The target is a bacterial protein of the 4'-phosphopantetheinyl transferase superfamily: MTLLTLQVTPGVWVARGERGRWARPDPHPHDRAAAALLPRWRVQEFLASRALLRHLLRTTLPELADEPVLAEEQGRPVLAGAPGTGISISHDGDAVAVAVARHRQVGVDVQQPPDSVPDALLRRCLGTHTPQVATLPQRTRAAEFAWVWTAQEACVKAAGTGLSGRPWAIDIRPGRRRGQWHDFQWISLRDLSRTPLSCAFSAPRPDLDTS

The starting design is a 63-residue helical minibinder: MKKRKKSEFRFILKFLYRLLFYGGFSGGFYRRILRKAKKAKNIKELEKALDEVFDEAAKEKER

Predicted complex (target, then binder):
């Protein structure tokens, strides 16, 4: 699977790769140490996502590429020496995705669609938009659910709220490529990623020159 | 369980675990739902567990 790297807006970068290719035999020492604390079944996906994150950092913010990644406070990772630099990590099956944001909060989510999605889940997350997709072929419907959910999840990850942000209630219309929720913008990387992949980031802040 | 239904079952289960892990629920609630998920024999039982999680999350708005 080809590495995808994209600057989605100035100062916000996303990368997506394949778990097997990124689960390298020589992980960064900080990541190896953190992985030693994990159950064995989590280790490959953890190390793959960390390797991809450090690769993205080396090509965007190289001074941060060796920073320890600390434990989540609400599931959100943080760079030890640069808490103002947003990072986000997601993986699903063979897909891994990461985001890095200079001076912004950021969230990223990747979701491999199932062959079909249960009707109850579709209704819960698509809400009033469910009829729009309910008549589509099963695989198309499942793909569209995954696209909407990745945008919803990216938003709450960027906000750092977890489920208290109620990702299922974020109004995202099927087919949309971008939008806004609260102080966040979100972008679904349709046409660029075969696997559903979305990123959300905080709104631009006033520049330091404007005060 | 057929291959397609196995795929849906695993997807709902994965989805449920993500909600539980990141949802900030009480330990009692978390363990109760985890037990239901582990004992679930079909998609309908997982859907019931999901509904409980969605309903509980609706009560736990950020303060």
């Amino acid at each position: 699977m080809t590495l995808l790297t994209l600057q989605v807006t100035p100062g916000v970068w996303v990368a997506r790769g394949e778990r097997g290719r990124w689960a390298r035999p020589d992980p960064h020492p900080h990541d190896r140490a953190a992985a030693a604390l994990l159950p064995r079944w989590r280790v490959q996906e953890f190390l793959a996502s960390r390797a991809l994150l450090r690769h993205l950092l080396r090509t965007t913010l190289p001074e941060l590429a060796d920073e320890p990644v600390l434990a989540e406070e609400q599931g959100r990772p943080v760079l030890a020496g640069a808490p103002g630099t947003g990072i986000s990590i997601s993986h699903d099956g063979d897909a891994v995705a990461v985001a890095v944001a200079r001076h912004r909060q950021v969230g990223v989510d990747v979701q491999q669609p199932p062959d079909s999605v249960p009707d109850a889940l579709l209704r819960r997350c698509l809400g009033t938009h469910t009829p729009q997709v309910a008549t589509l072929p099963q695989r198309t419907r499942a793909a569209e659910f995954a696209w909407v959910w990745t945008a919803q999840e990216a938003c709450v990850k960027a906000a750092g709220t977890g489920l208290s942000g109620r990702p299922w209630a974020i109004d995202i219309r099927p087919g949309r490529r971008r939008g806004q929720w609260h102080d966040f913008q979100w972008i679904s990387l349709r046409d660029l990623s075969r696997t559903p992949l979305s990123c959300a980031f905080s709104a631009p802040r006033p520049d330091l020159d404007t005060s | 369980m057929k291959k397609r239904k196995k795929s849906e079952f695993r997807f709902i289960l994965k989805f449920l675990y993500r909600l539980l892990f990141y949802g900030g629920f009480s330990g009692g609630f978390y363990r109760r739902i985890l037990r239901k998920a582990k004992k679930a024999k079909n998609i309908k039982e997982l859907e019931k567990a999901l509904d409980e999680v969605f309903d509980e999350a609706a009560k736990e708005k950020e303060r």

The site centres on a hydrophobic patch of the target formed by Leu121, Phe145, Trp149, Leu163 and Trp168. Around it lie Asp92 on a strand, a loop from Pro114 to Pro118, and the basic residues Arg124 and Arg166. The binder presents Phe11, Phe15 and Leu19 to the patch from helix 1, Phe25 from the following loop, and Phe54 and Ala57 from helix 3.

All structures and effects on binding described here come from structure prediction, with no laboratory measurement behind them. Each trial modifies the best design so far, called the parent, and is compared with it.

## Trial 1: E62D

E62D, near the end of binder helix 3, leaves predicted affinity essentially unchanged. Glu62 has no persistent partner on the target, whereas the shorter Asp62 forms a salt bridge with target Arg166. An ion pair at the edge of an interface may gain little over leaving both charges in water. The change is not kept.

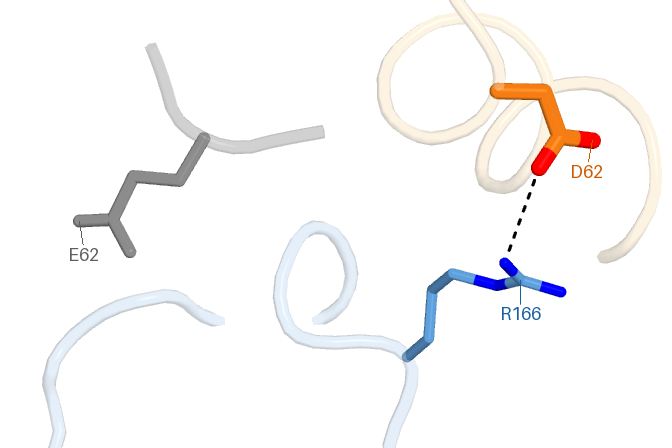
E62D beside target Arg166, with the old binder laid onto the new pose; the old side chain is gray, the new one orange and the target residue blue. Only one of the repeated predictions is pictured each time, with dashes for its possible hydrogen bonds; the discussion ignores those that don't recur across predictions.

## Trial 2: F54V

With F54V in helix 3, the design ranks lower. Binder Phe54 lies against target Leu121, Arg124 and Trp168, but valine reaches only Trp168. The neighbouring binder Asp55 also loses its salt bridge to Arg124. The small, branched side chain probably cannot cover the surface that the ring spans, and Phe54 stays.

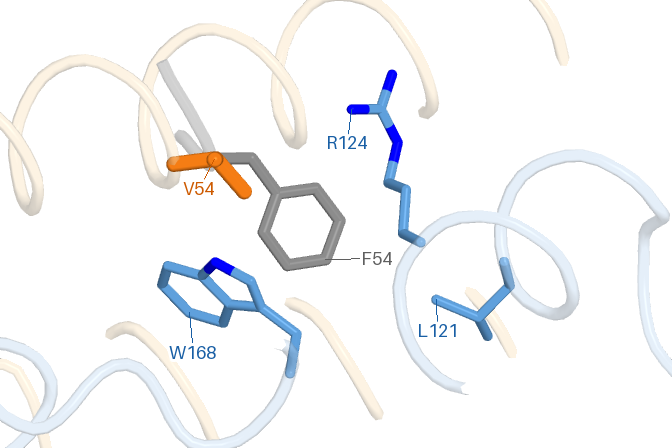
F54V with target Leu121, Arg124 and Trp168.

## Trial 3: K14P

K14P in helix 1 decreases predicted affinity sharply. Binder Lys14 forms a salt bridge with target Asp92, while the proline variant cannot be placed reliably on the target. Proline removes the charge and lacks the backbone NH needed for helical hydrogen bonding, so it may also distort the main binding helix. The parent is retained.

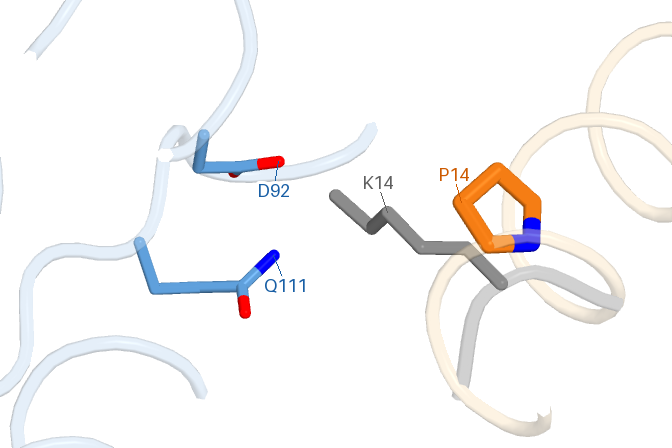
K14P with target Asp92 and Gln111.

## Trial 4: R18K

R18K, one turn further along helix 1, increases predicted affinity. Binder Arg18 pairs with target Asp109 and hydrogen-bonds to Gln111, but also sits near the positive charge of Lys157. Lys18 pairs with target Asp92 instead, plausibly keeping an acidic partner while escaping that repulsion. Binder Glu8, Phe21 and Ala58 also gain contacts with target Val117, Arg42 and Arg166, respectively. This variant becomes the parent.

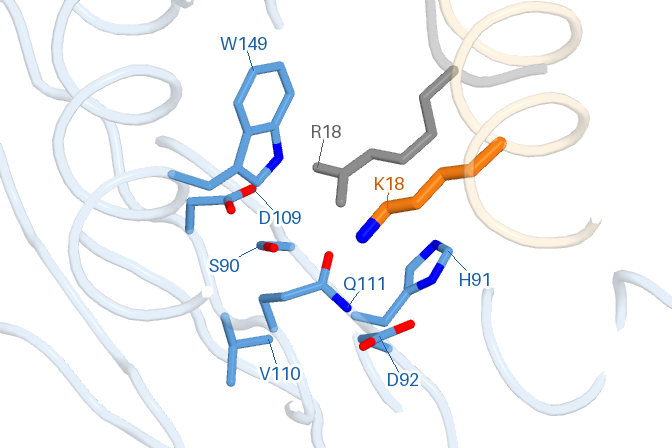
R18K among target residues including His91, Asp92, Asp109 and Gln111.

## Trial 5: G23N

G23N, in the loop after helix 1, ranks higher. Binder Gly23 only grazes target Leu163, whereas Asn23 rests against it and hydrogen-bonds to its backbone. This likely anchors the binder loop at the border of the hydrophobic patch. Binder Phe21 loses its contact with target Arg42, but G23N is carried forward along with R18K.

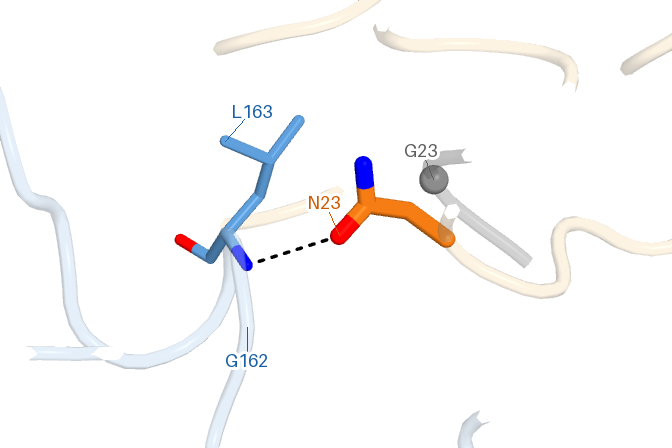
G23N with target Gly162 and Leu163.

## Trial 6: E8L

Predicted affinity decreases greatly with E8L in helix 1. Binder Glu8 lies along target Ser116, Val117 and Pro118 and hydrogen-bonds to Ser116. Leucine touches the same residues but cannot make that bond, which suggests that covering this loop is not enough. Binder Ser7 gains a hydrogen bond to target Asp115, while binder Arg4 and Phe11 lose contact with target Gln138 and Phe145, respectively. Glu8 is kept.

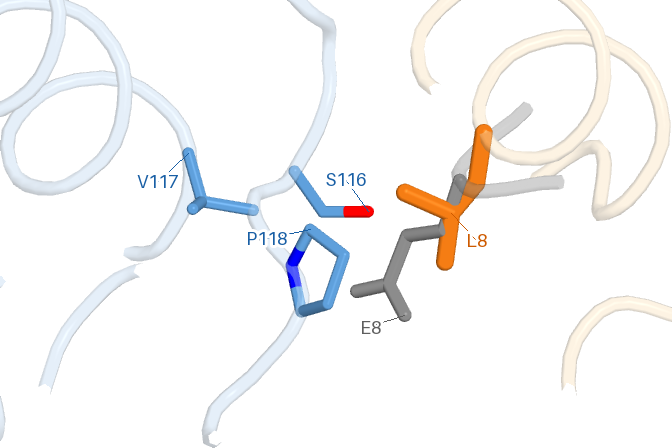
E8L with target Ser116, Val117 and Pro118.

## Trial 7: K14P

K14P, now made in the current parent, ranks far lower again. The salt bridge from binder Lys14 to target Asp92 disappears, and Pro14 makes no lasting contact. The binder shifts, separating its Glu8 from target Ser116 and its Arg4 from Gln138. Binder Lys18 picks up Asp92, and Phe11 and Phe21 find new contacts, without making up the loss. Since Asp92 still has a partner, helix distortion may be part of the cost. The change is discarded.

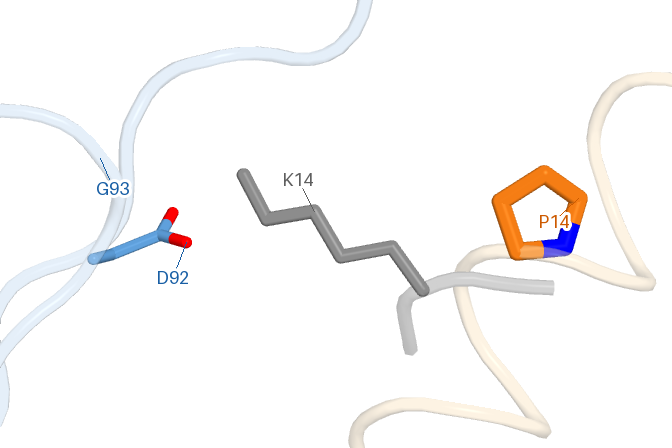
K14P with target Asp92 and Gly93.

## Trial 8: R4L

R4L, at the start of helix 1, brings a large decrease in predicted affinity. Binder Arg4 lies against target Gln138 and hydrogen-bonds to it. Leu4 finds no stable partner, and binder Glu8 loses contact with target Val117. This end of the helix appears to need a long, polar side chain to reach the target, and Arg4 remains.

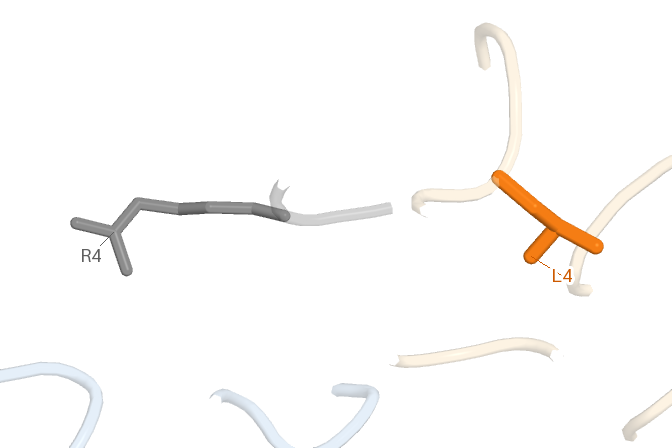
R4L with the old binder laid onto the new pose and no target residue near enough to draw.

## Trial 9: E8S, L13Q and F21I

Together, the helix 1 changes E8S, L13Q and F21I rank far lower. Binder Ser8 hydrogen-bonds to the backbone of target Asp115 and Ser116 but lacks the packing of glutamate along that loop. Ile21 gives up the contact of Phe21 with target Trp41, and position 13 has no consistent target contact as either residue.

The pose moves. Some contacts appear, such as binder Leu19 with target Trp168, while binder Phe15 leaves Phe145 and binder Asp51 loses its salt bridge to Arg124. The cost cannot be assigned to any one change, and none is kept.

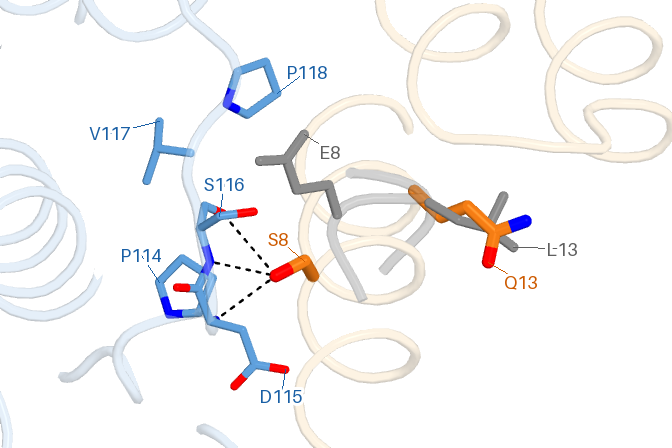
E8S and L13Q with the target loop from Pro114 to Pro118.

## Trial 10: L50V

L50V in helix 3 decreases predicted affinity steeply. Binder Leu50 only brushes target Leu121, while Val50 sits against Ala120, and binder Phe21 regains target Arg42. These contacts do not explain the loss. Valine favors helices less than leucine and might weaken the binder's own fold, though that is conjecture. Leu50 stays.

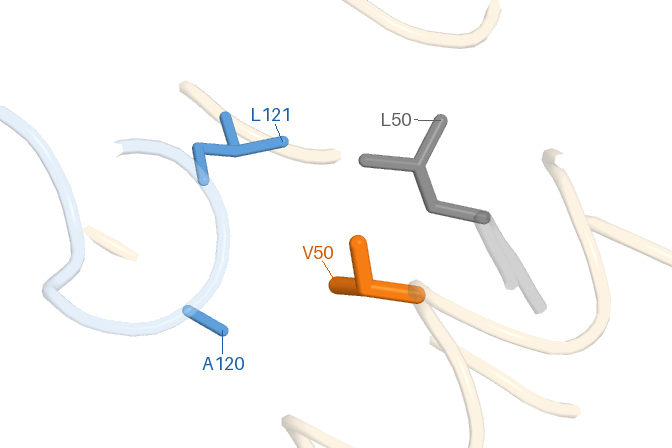
L50V with target Ala120 and Leu121.

## Trial 11: F54Y

The helix 3 variant F54Y ranks far below the parent. Binder Phe54 rests against target Arg124 and Trp168, and with tyrosine there is no dependable pose from which to read contacts. The added hydroxyl may lack room or a hydrogen-bonding partner. Taken with F54V, this suggests a position suited to a large, fully nonpolar side chain. Phe54 is retained.

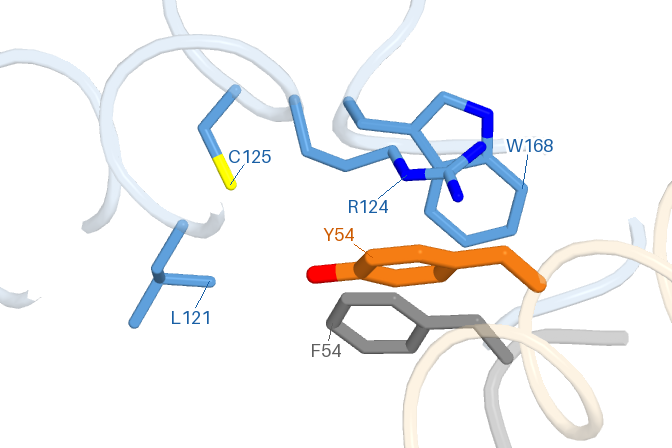
F54Y with target Leu121, Arg124, Cys125 and Trp168.

## Trial 12: N23L

With N23L in the binder loop, predicted affinity decreases. Leucine cannot reproduce the hydrogen bond from Asn23 to the backbone of target Leu163, and it contacts Trp168 instead as the pose shifts. Binder Leu19 also moves from Leu163 to Trp168, and binder Lys18 gains a salt bridge with Glu153, while Arg4 loses target Gln138. Asparagine outranks both glycine and leucine here, pointing to its amide as the useful feature. It stays in the parent.

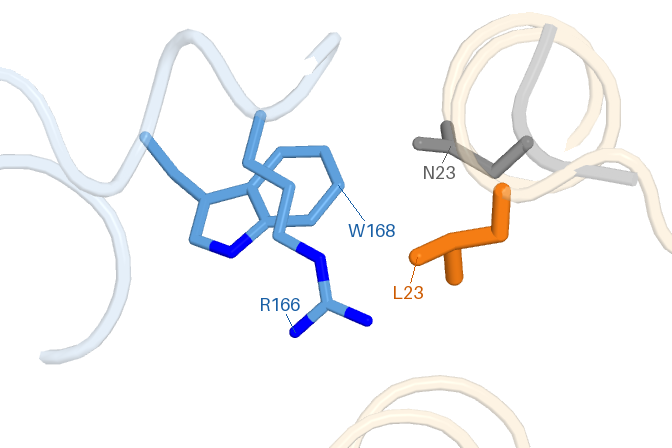
N23L with target Arg166 and Trp168, the old binder laid onto the new pose.

## Trial 13: E8N

E8N in helix 1 ranks much lower. Binder Glu8 holds the target loop from Ser116 to Pro118, whereas the asparagine variant has no trustworthy placement. Asparagine can form hydrogen bonds, but it is shorter and uncharged. With the leucine and serine variants in mind, a reasonable inference is that this position needs the reach and the carboxylate of glutamate together. The parent is unchanged.

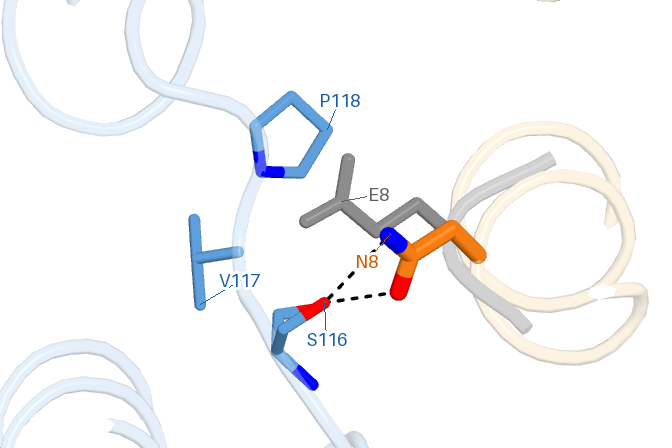
E8N with target Ser116, Val117 and Pro118.

## Trial 14: G24K

Predicted affinity increases with G24K in the loop after helix 1. Binder Gly24 makes no regular contact, while Lys24 extends to target Gln74. Binder Lys18 also gains a hydrogen bond to the backbone of target His91 and recovers its Asp92 salt bridge, which comes and goes between models. The long side chain seems to widen the interface and may help seat helix 1. G24K joins the parent.

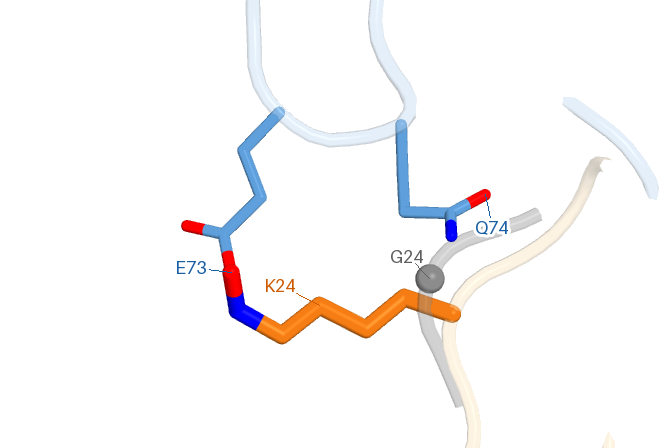
G24K with target Glu73 and Gln74.

## Trial 15: S7Q, K61G and R63Q

The combination of S7Q, K61G and R63Q ranks higher. In helix 1, binder Ser7 only skims target Asp115 and Ser116, while the longer Gln7 lies against Asp115 and hydrogen-bonds to it. Binder position 61 in helix 3 stays in marginal contact with target Ser164, and terminal position 63 has no steady partner before or after.

The new hydrogen bond is the most visible difference, but removing positive charge from a binder facing target arginines could also help. No variant separates these effects, and all three changes are carried forward.

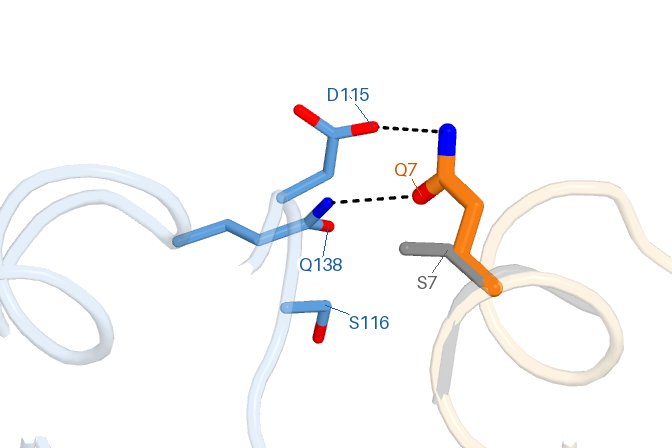
S7Q with target Asp115, Ser116 and Gln138.

## Trial 16: N23L, F54I and D55A

Combining N23L in the loop with F54I and D55A in helix 3 greatly decreases predicted affinity. In the parent, Asn23 bonds to the backbone of target Leu163, Phe54 lies against Arg124 and Trp168, and Asp55 pairs with Arg124. The variant's position on the target is too uncertain to interpret. Weakening the loop and helix contacts at once is a plausible cause, although only N23L has been tried alone. The set is dropped.

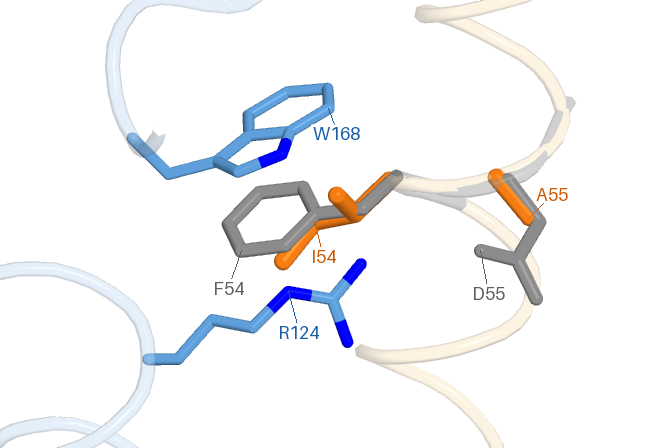
F54I and D55A with target Arg124 and Trp168, the variant laid onto the earlier design's pose.

## Trial 17: R4E

R4E, a charge reversal in helix 1, ranks lower. In this parent, binder Arg4 forms a salt bridge with target Asp119 and touches Gln138, though it lies near the like charge of Arg141. Glu4 keeps the Gln138 contact but loses the salt bridge, and binder Phe25 comes away from target Leu163. Pairing with Asp119 apparently matters more than avoiding Arg141, and Arg4 is kept.

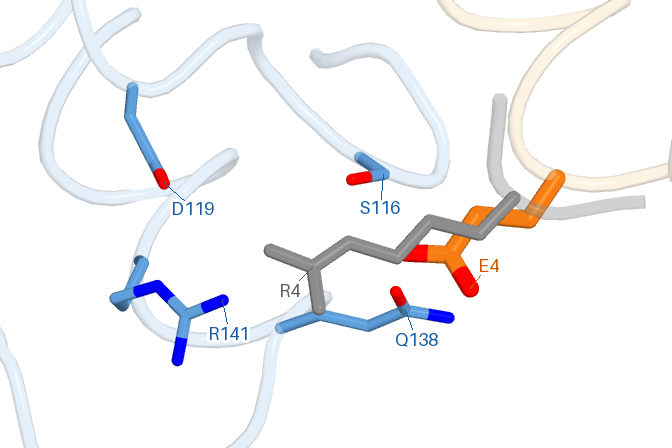
R4E with target Ser116, Asp119, Gln138 and Arg141.

## Trial 18: A57M

A57M in helix 3 leads to a large decrease in predicted affinity. The methyl group of binder Ala57 sits directly against target Leu163, and the methionine variant yields no reliable pose. The helix probably approaches the target too closely here to accommodate a long side chain. Ala57 stays.

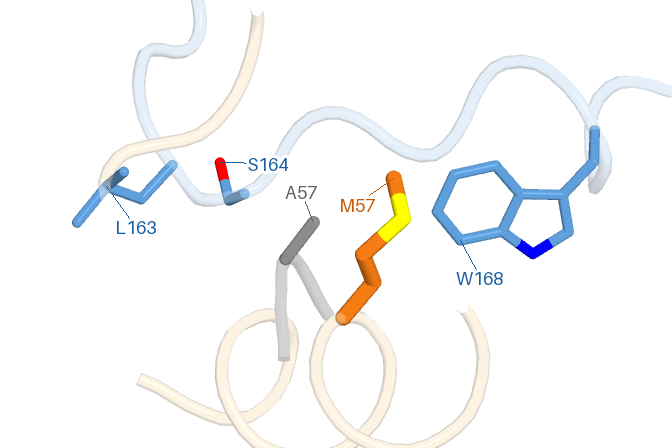
A57M with target Leu163, Ser164 and Trp168.

## The final design

The best design is the parent established in trial 15: MKKRKKQEFRFILKFLYKLLFYNKFSGGFYRRILRKAKKAKNIKELEKALDEVFDEAAKEGEQ

It carries S7Q, R18K, G23N, G24K, K61G and R63Q, ranks far higher than the starting design, and has a confidently predicted interface.

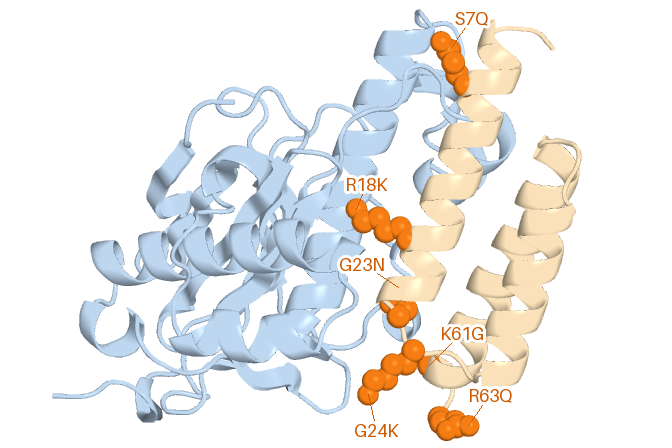
The whole final complex, with the target pale blue, the binder pale orange and the side chains that differ from the start as orange spheres.

## What the target wants

The predictions favor a hydrophobic centre surrounded by well-placed polar contacts. Binder Phe11, Phe15, Leu19 and Phe25 cover target Leu121, Phe145, Trp149 and Leu163, although no trial tests these positions. On helix 3, the preferred residues are phenylalanine at 54 against target Arg124 and Trp168, a small alanine at 57, and leucine at 50. Binder Asp51 and Asp55 supply negative charge for Arg124.

Along helix 1, the models favor arginine at 4 for target Asp119 and Gln138, glutamate at 8 for the Ser116 loop, and lysines at 14 and 18 for Asp92. Binder Gln7 adds a hydrogen bond to Asp115, though its benefit is seen only in combination. Further along, binder Phe21 meets target Trp41 and Arg42, and binder Tyr22 hydrogen-bonds to target Glu45. In the binder loop, Asn23 and Lys24 are preferred to glycine, and in the final model they bond to the target backbone at Leu163 and Glu73, respectively.

The predictions argue against proline within helix 1, leucine in place of the polar residues at 4, 8 and 23, and a shorter neutral residue at 8 or a negative charge at 4. On helix 3, they disfavor valine at 50, a smaller or hydroxyl-bearing side chain at 54, and added bulk at 57.